# An antibody Fv against a Bacillota AraC family regulator

An arginine on one helix of the target, an AraC family transcriptional regulator from Bacillota, stood out in the starting model, where side chains from both antibody chains surrounded it.

Target sequence: MRIDRIMFKVEQVRKGLSVTENAERSGLSRCTVTAVKNGKSCSRQTAEKLVSVLGEGIMENGERYGTHS

Starting Fv: VH: EVQLVQSGAEVKKPGASVKVSCKASGYTFDDYAIYWVRQAPGQGLEWIGEILVQFGITNFNEKFKSRATLTVDTSTSTAYLELSSLRSEDTAVYYCARPRDGHYWGQGTLVTVSS VL: DIQMTQSPSSLSASVGDRVTITCKASQNIYRNVAWFQQKPGKAPKGLIYSASYLQSGVPSRFSGSGSGTDFTLTISSLQPEDFATYYCQQHNSLPYTFGQGTKVEIK

Predicted structure:
């Protein structure tokens, strides 16, 4: 699963979450959250845990990217 | 302690513009977003939009996109909402908020648009 | 846009009652729901974030649950100061949207 690294940072700012808080709420280690924030690929289960905290905007496939006319 | 202090009440005529300020203190301004919500009398809450200070990114509810402008002055840690082409249905209390840990909220600014 | 539907629109309850408010999302929002309390003439106050995380300073009688599309705010023992309007909000995707509110009146 691929997380958009830029959108990950954006969503952390939007939600006002530190890496530590994100790890706590997602049920992931701080090391895992940091690695994903820095571009490491992750399992589907890890991605879903992060989406449950940060929302779908962090997924390359879950973006509202594109035209909505 | 985190505080958001908004500018005072405004009375405007239809077709005018209003600019509401929101001065933040007690935290690093660049580290958080500021978003705006309004509440018409007796009504629920409506999300207007946000500004992500660190990235210079703004996002709007489509309803307001053509009339709303969000800006910041980082030297004074102040966010601004400007709403143009005012109508009577824009009469509302406007709130600024910073996300996370209770979603710190400004005290609200009543904008009254009377014909 | 994700629509949030609250029920009930209003309720009356006695001090000490268990109160349950529900919120339904029009699509999967995982656990990306927040709950707010608003008293007349005041700014909203955050209660719950990420479905079940209690905000700092909020009494433990408030709790949140749910995932997917169905979410619940529970007040285990209603107190006189809990007279307010309660809103859910999704924070899964933009634009963020609120439920229409639930007014809680004390008998």
């Amino acid at each position: 699963m691929r997380i958009d690294r830029i959108m990950f940072k954006v969503e952390q700012v939007r939600k006002g979450l530190s890496v530590t808080e994100n790890a706590e709420r997602s049920g992931l280690s701080r090391c895992t959250v940091t690695a994903v924030k820095n571009g490491k690929s992750c399992s589907r289960q890890t991605a879903e845990k992060l989406v449950s905290v940060l929302g779908e905007g962090i997924m390359e496939n879950g973006e509202r990217y594109g035209t909505h006319s | 302690e985190v505080q958001l202090v908004q500018s005072g009440a405004e009375v405007k005529k239809p077709g005018a513009s209003v600019k509401v300020s929101c001065k933040a203190s007690g935290y690093t301004f660049d580290d958080y977003a500021i978003y705006w919500v309004r509440q018409a009398p007796g009504q629920g809450l409506e999300w207007i939009g946000e500004i992500l200070v660190q990235f210079g990114i703004t996002n709007f509810n489509e309803k307001f996109k053509s009339r709303a402008t969000l800006t910041v002055d980082t030297s004074t840690s102040t966010a601004y909402l400007e709403l143009s082409s005012l109508r009577s249905e824009d009469t509302a209390v406007y709130y600024c908020a910073r996300p996370r840990d209770g979603h710190y909220w400004g005290q609200g600014t009543l904008v009254t648009v009377s014909s | 846009d994700i629509q949030m539907t609250q029920s009930p629109s209003s309720l009356s309850a006695s001090v000490g009652d268990r109160v349950t408010i529900t919120c339904k999302a029009s699509q999967n929002i995982y656990r990306n729901v927040a709950w707010f309390q608003q008293k007349p003439g005041k700014a909203p106050k955050g209660l719950i974030y990420s479905a079940s995380y209690l905000q700092s300073g909020v009494p433990s009688r408030f709790s949140g649950s749910g995932s997917g599309t169905d979410f619940t705010l529970t007040i285990s023992s209603l107190q006189p100061e809990d007279f307010a309007t309660y809103y859910c909000q999704q924070h899964n995707s933009l634009p963020y949207t609120f439920g229409q509110g639930t007014k809680v009146e004390i008998k």

Every structure and binding outcome here came from computation, and none from experiment. Binder residues carry H: or L: for the heavy or light chain, and target residues have no prefix. Numbering runs sequentially along each chain and follows no antibody scheme. Each round began from the running best, initially the starting Fv.

## The E21 to R25 helix

In round 1, the L:Y53W variant was predicted to engage the target more strongly than the starting Fv did. The CDR-L2 tyrosine had rested on R25 and hydrogen-bonded to its backbone. Tryptophan gave up that bond but covered both E24 and R25, so the broader ring probably repaid the loss. The change was kept.

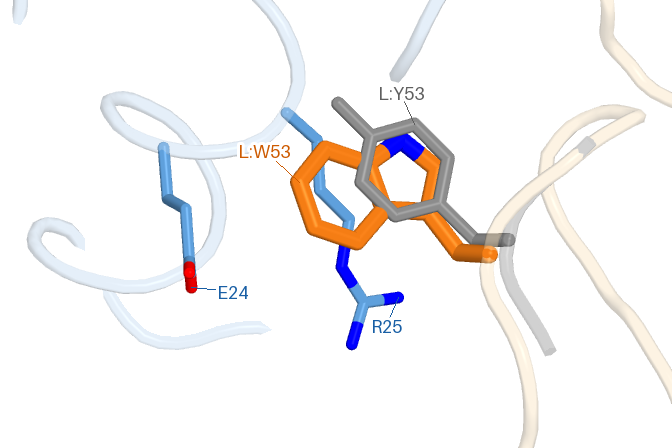
L:Y53W beside E24 and R25, with the old side chain gray, the new one orange and target residues blue. Here and below, any dashes link polar atoms that lie close in one sampled model; the text counts only contacts that most of the models share.

Round 2 examined H:D31Y + H:R100G, and the computed result was a gain over the running best. H:31 only grazed V13 either way. Glycine surrendered the arginine's salt bridge to E21 and backbone bond to G16. The pose shifted, bringing H:D101 against E21 and costing some contacts elsewhere. The contacts did not readily explain the gain. Both changes were carried forward.

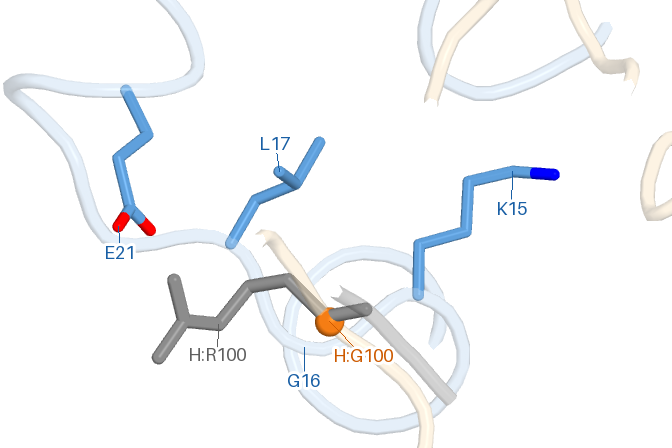
H:R100G with K15, G16, L17 and E21.

## Around R14, K15 and the V51 to E56 stretch

With H:Y32F + H:L52R in round 3, the binder was expected to fall far short of the running best, and the pair was dropped. The original residues had lain against G16 and R14, respectively. The variant could not be placed reliably, so repulsion between the new arginine and R14 remained only a plausible cause.

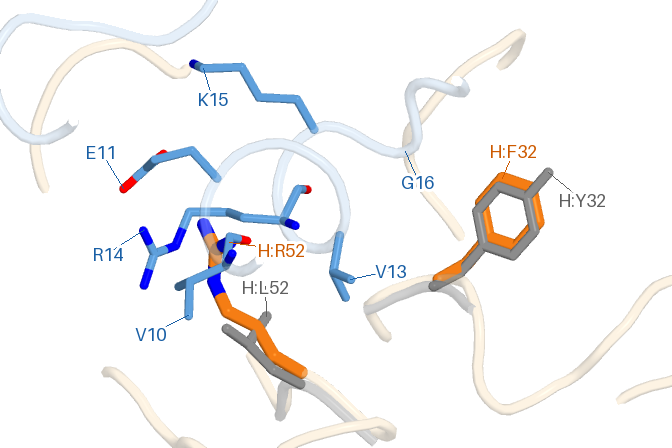
H:Y32F + H:L52R laid onto the earlier design's pose, near V13, R14, K15 and G16.

The L:R31I + L:N32Q variant of round 4 bound more strongly in the model and became the running best. Both old CDR-L1 residues had only skimmed the target. Both new ones settled against V53, and glutamine also hydrogen-bonded to K15 and the backbone of V51 and S52. Nonpolar cover and a longer-reaching amide may each have helped.

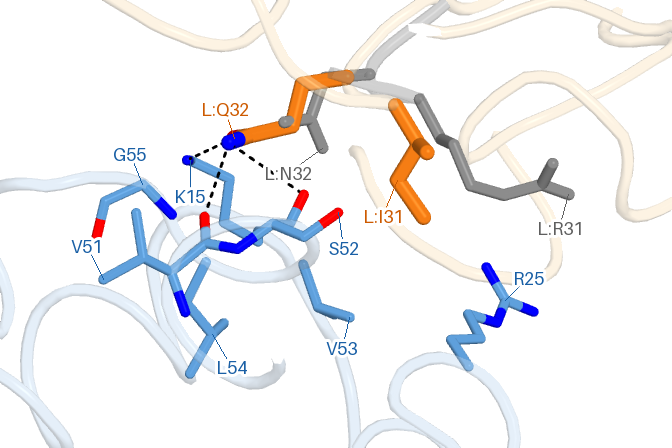
L:R31I + L:N32Q with K15, R25 and V51 through G55.

Round 5 tested L:Y96L, and predicted binding was about level with the running best. Tyrosine had leaned on R14, whereas leucine found no lasting contact, suggesting that this ring contributed little. The change was not adopted.

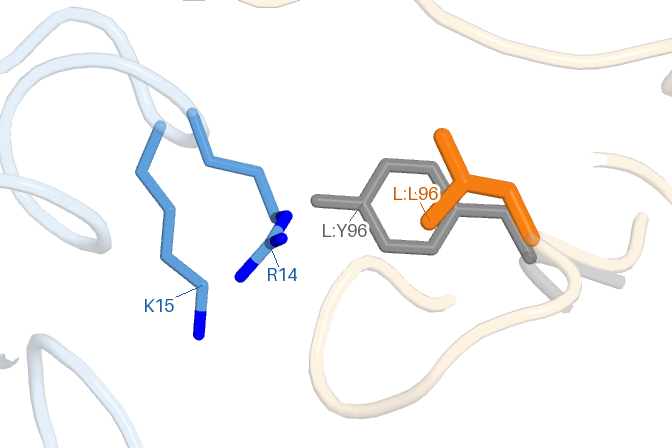
L:Y96L beside R14 and K15.

With L:I31Q + L:Q32S in round 6, the binder was predicted to underperform the running best, which stood. L:Q31 traded packing on V53 for hydrogen bonds to S52 and the R25 backbone. Serine, probably too short, lost the bonds that L:Q32 had made. The new polar contacts apparently could not compensate.

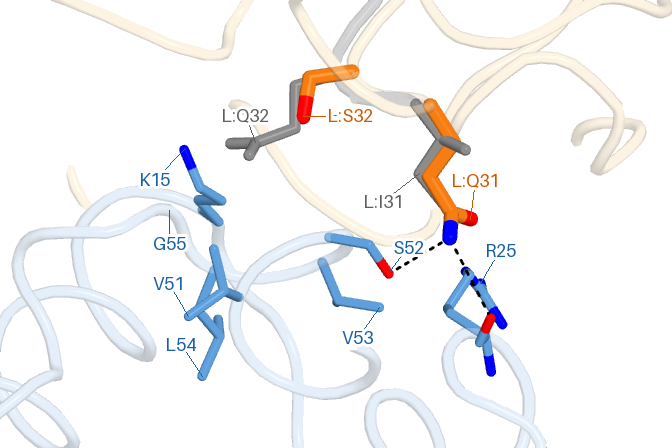
L:I31Q + L:Q32S with K15, R25, V51, S52 and V53.

In round 7, the L:H91Y + L:Y96W variant was modelled as engaging the target more strongly than the running best did, and replaced it. L:Y91 preserved the backbone hydrogen bond to K15 and added packing there, while L:W96 stayed against R14. H:P99 also regained contact with K15. Closer enclosure of these long basic side chains may explain the gain, though neither change was tested alone.

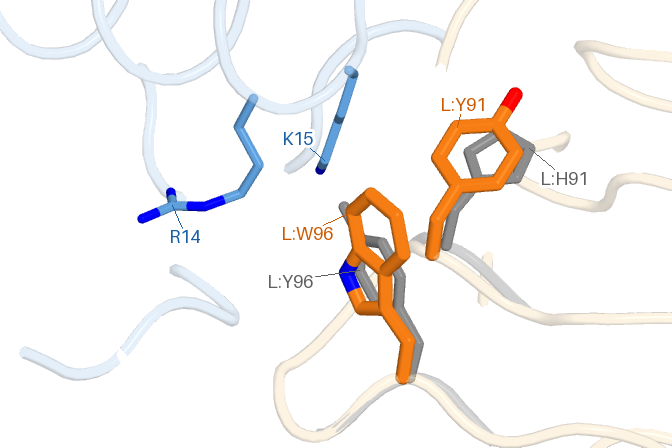
L:H91Y + L:Y96W beside R14 and K15.

Round 8 examined L:Q32F + L:L94Q, and the result was a large predicted loss, so neither was kept. Phenylalanine touched K15 and V53 through G55 but could not reproduce glutamine's hydrogen bonds, and neighbouring residues lost contacts with S52. L:Q94 scarcely reached R14, where leucine had packed. Either loss could have mattered.

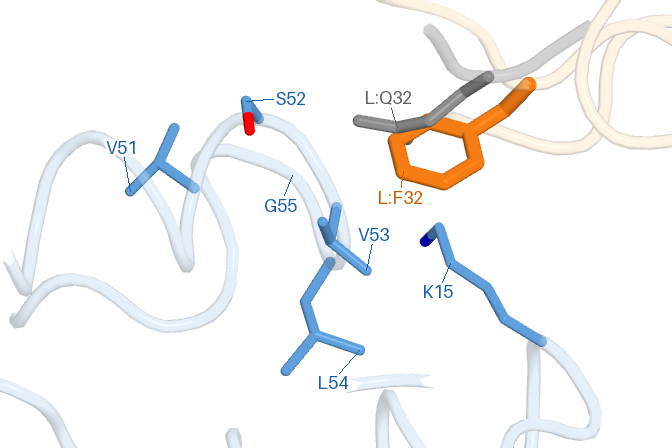
L:Q32F with K15 and V51 through G55.

## The K9 to G16 segment and the CDR-L1 face

Carrying H:Y32F + H:P99D in round 9, the binder was expected to trail the running best by a wide margin, and was set aside. Phenylalanine still lay on G16, but aspartate lost proline's packing on K15. L:Y49 also let go of L17 and the K15 backbone. The contacts pointed toward H:P99D, although H:Y32F had now featured in two large losses and could not be cleared.

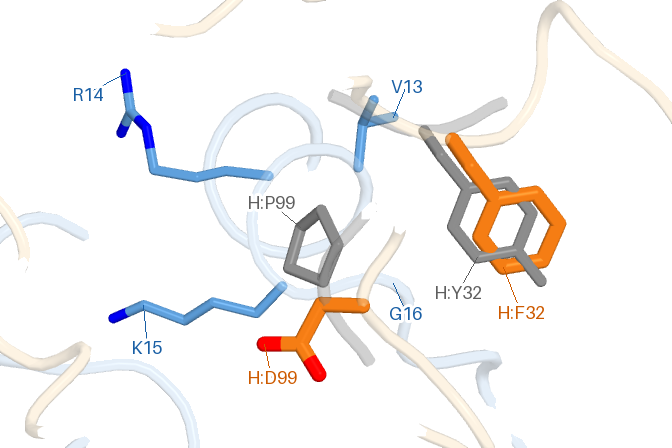
H:Y32F + H:P99D with V13 through G16.

The H:F55I + L:L94R variant of round 10 was predicted to bind far less strongly than the running best and was discarded. Phenylalanine had spanned K9, V10 and V13, and leucine had flanked R14. Neither replacement held a steady contact, and the pose moved. Losing the ring and putting positive charge near R14 were both plausible causes.

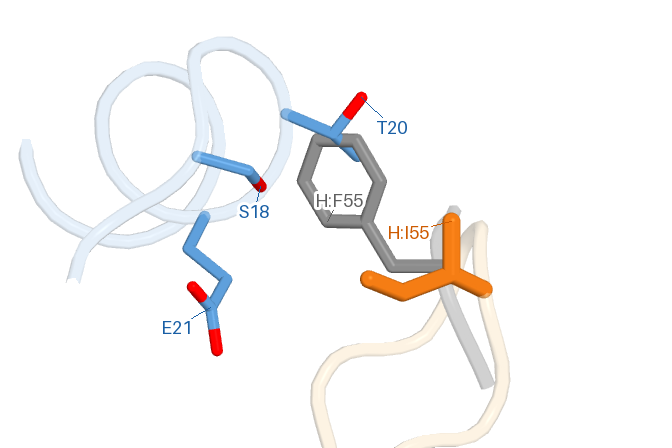
H:F55I with the old binder laid onto the new pose, showing S18, T20 and E21.

Round 11 tested H:A33T + L:Y30D, and computed binding fell below that of the running best, which was retained. Threonine, like alanine, contacted the V13 backbone and R14. Aspartate kept only S52 from tyrosine's contacts with V51, S52 and E56. Lost coverage and an acid near E56 seemed the likelier explanation.

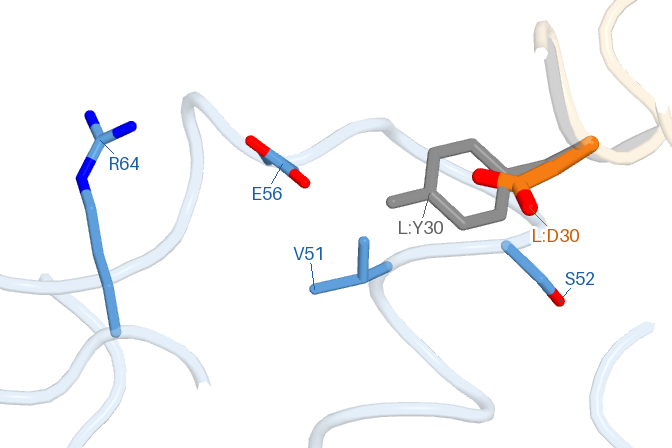
L:Y30D with V51, S52, E56 and R64.

With L:Q32L + L:W53L in round 12, the binder was predicted to underperform the running best severely, and both changes were dropped. L:L32 touched K15 and V53 without glutamine's hydrogen bonds, and L:L53 reached R25 but not E24. H:A33 and H:P99 lost contacts too. As in round 8, nonpolar packing may have been a poor substitute for the amide.

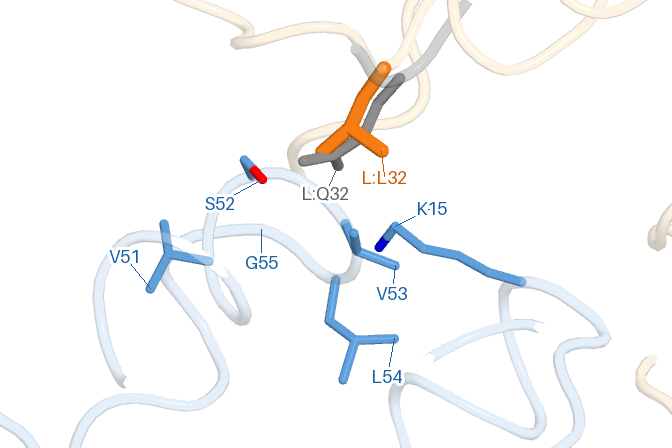
L:Q32L with K15 and V51 through G55.

In round 13, the H:L52W + L:N92L variant engaged the modelled target far more weakly than the running best did, and was rejected. Tryptophan added V10 to leucine's contact with R14, but H:A33 came away from V13 and R14, and H:F55 from K9. L:92 remained marginal. The bulky ring may have displaced its neighbours.

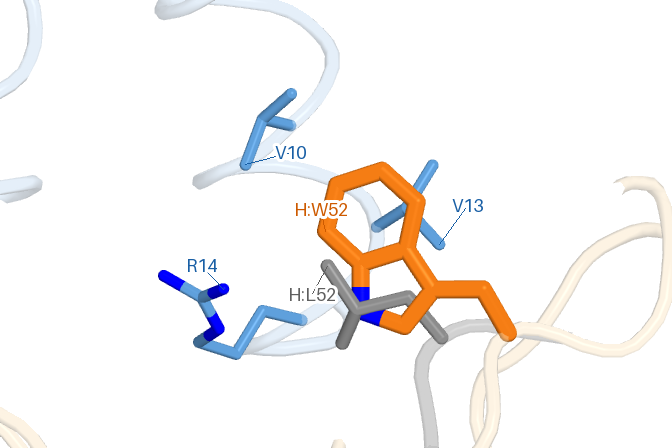
H:L52W beside V10, V13 and R14.

Round 14 examined H:F55V + L:I31N, giving a large computed loss that left the running best in place. Valine held none of the ring's contacts with K9, V10 and V13. Asparagine lost isoleucine's packing on V53 and its backbone bond with S52. Shrinking nonpolar contact at both patches was the likely cost.

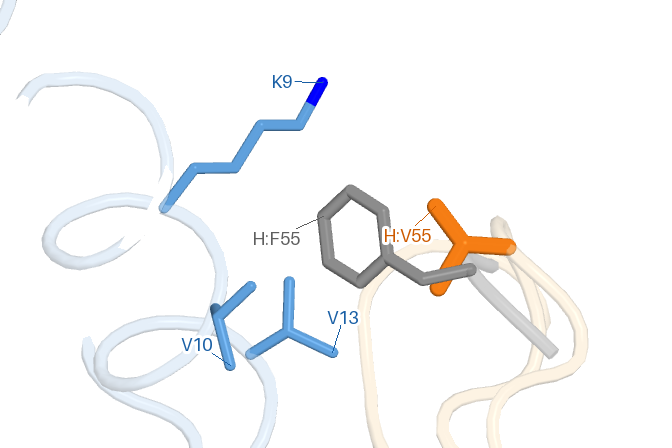
H:F55V beside K9, V10 and V13.

## CDR-L2 at R25

With L:S50M alone in round 15, the binder was expected to underperform the running best, so serine stayed. Methionine lay against L17 and R25 but lacked serine's hydrogen bond to R25. Although L:Y49 picked up a bond to that arginine, H:A33 and L:I31 lost their backbone bonds to the target.

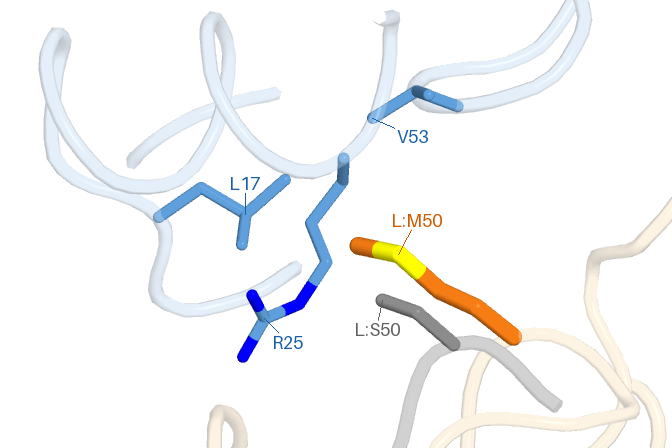
L:S50M with L17, R25 and V53.

The L:S50L variant of round 16 was also predicted to bind less strongly than the running best and was not kept. Leucine touched R25 and V53, but the serine's hydrogen bond vanished again, and L:I31 lost its hold on S52 and V53. Together, these rounds suggested that L:50 suited a small polar residue that left its neighbours room.

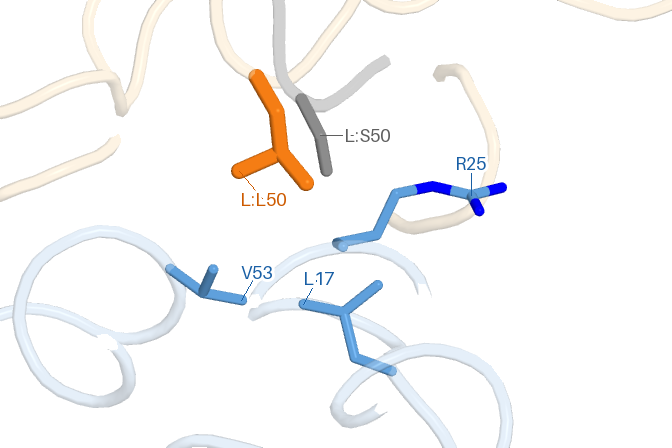
L:S50L with L17, R25 and V53.

## The R14 salt bridge and the rim

Round 17 tested H:E50W + L:N92Y, and the prediction was a large loss relative to the running best. Tryptophan still touched R14 but removed glutamate's salt bridge. Tyrosine packed against G55, which asparagine had only brushed, while H:F55 and L:Y30 lost contacts. Leaving R14 without its charge partner was a likely cause, though added bulk may have contributed. Neither change was kept.

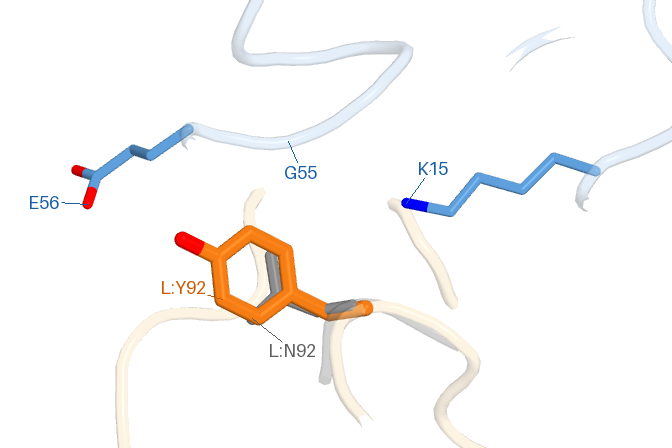
L:N92Y with K15, G55 and E56.

With the reversion H:Y31D in round 18, the binder was expected to track the running best closely, and tyrosine stayed. Both residues merely grazed V13. This suggested that the gain in round 2 had come mainly from H:R100G.

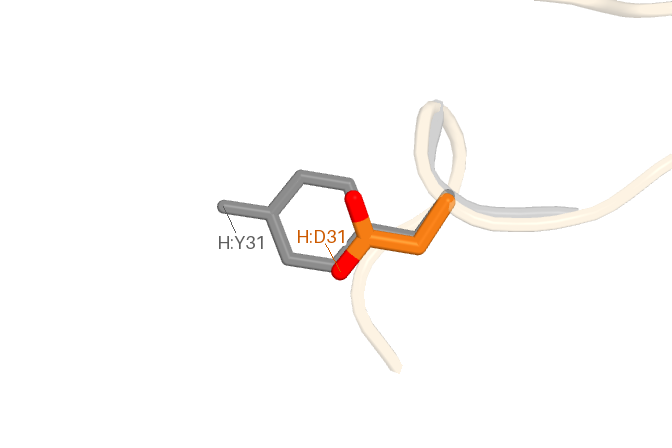
H:Y31D, with no target residue near enough to be drawn.

## The whole interface

The best design emerged from round 7 and carried H:D31Y + H:R100G + L:R31I + L:N32Q + L:Y53W + L:H91Y + L:Y96W. It was predicted to bind far better than the starting Fv, with a confidently modelled interface.

Final Fv: VH: EVQLVQSGAEVKKPGASVKVSCKASGYTFDYYAIYWVRQAPGQGLEWIGEILVQFGITNFNEKFKSRATLTVDTSTSTAYLELSSLRSEDTAVYYCARPGDGHYWGQGTLVTVSS VL: DIQMTQSPSSLSASVGDRVTITCKASQNIYIQVAWFQQKPGKAPKGLIYSASWLQSGVPSRFSGSGSGTDFTLTISSLQPEDFATYYCQQYNSLPWTFGQGTKVEIK

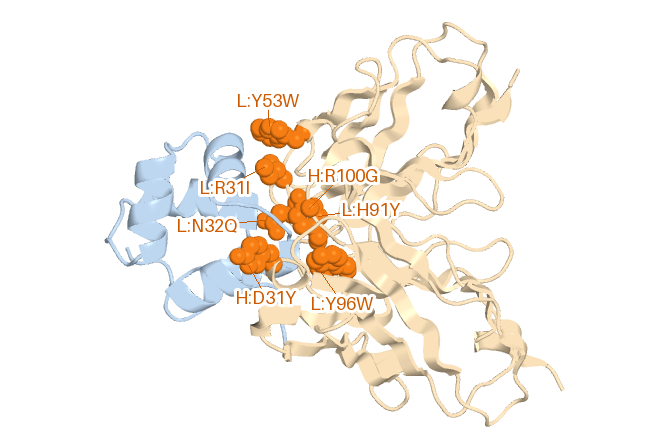
The final complex, with the target pale blue, the binder pale orange and side chains that differ from the start as orange spheres.

The predictions favored enclosing R14 and K15 while giving them polar partners. For R14, that meant an acid at H:50 and leucines at H:52 and L:94. For K15, it meant L:Y91, H:P99 and a glutamine at L:32 that also bonded to the V51 and S52 backbone.

Around this core, the favored design placed aromatic rings at H:55 over V10 and V13, at L:30 over V51, S52 and E56, and at L:53 over E24 and R25. It had isoleucine at L:31 against V53, glycine at H:100 and a small hydrogen-bonding residue at L:50. H:31 and L:96 tolerated the substitutions tried.

The predictions disfavored larger nonpolar residues at L:50. On the less certain evidence of paired changes, they also argued against replacing the L:Q32 amide, shrinking H:F55, putting aspartate at H:99 or L:30, and crowding R14 with positive charge or with tryptophan at H:50 or H:52.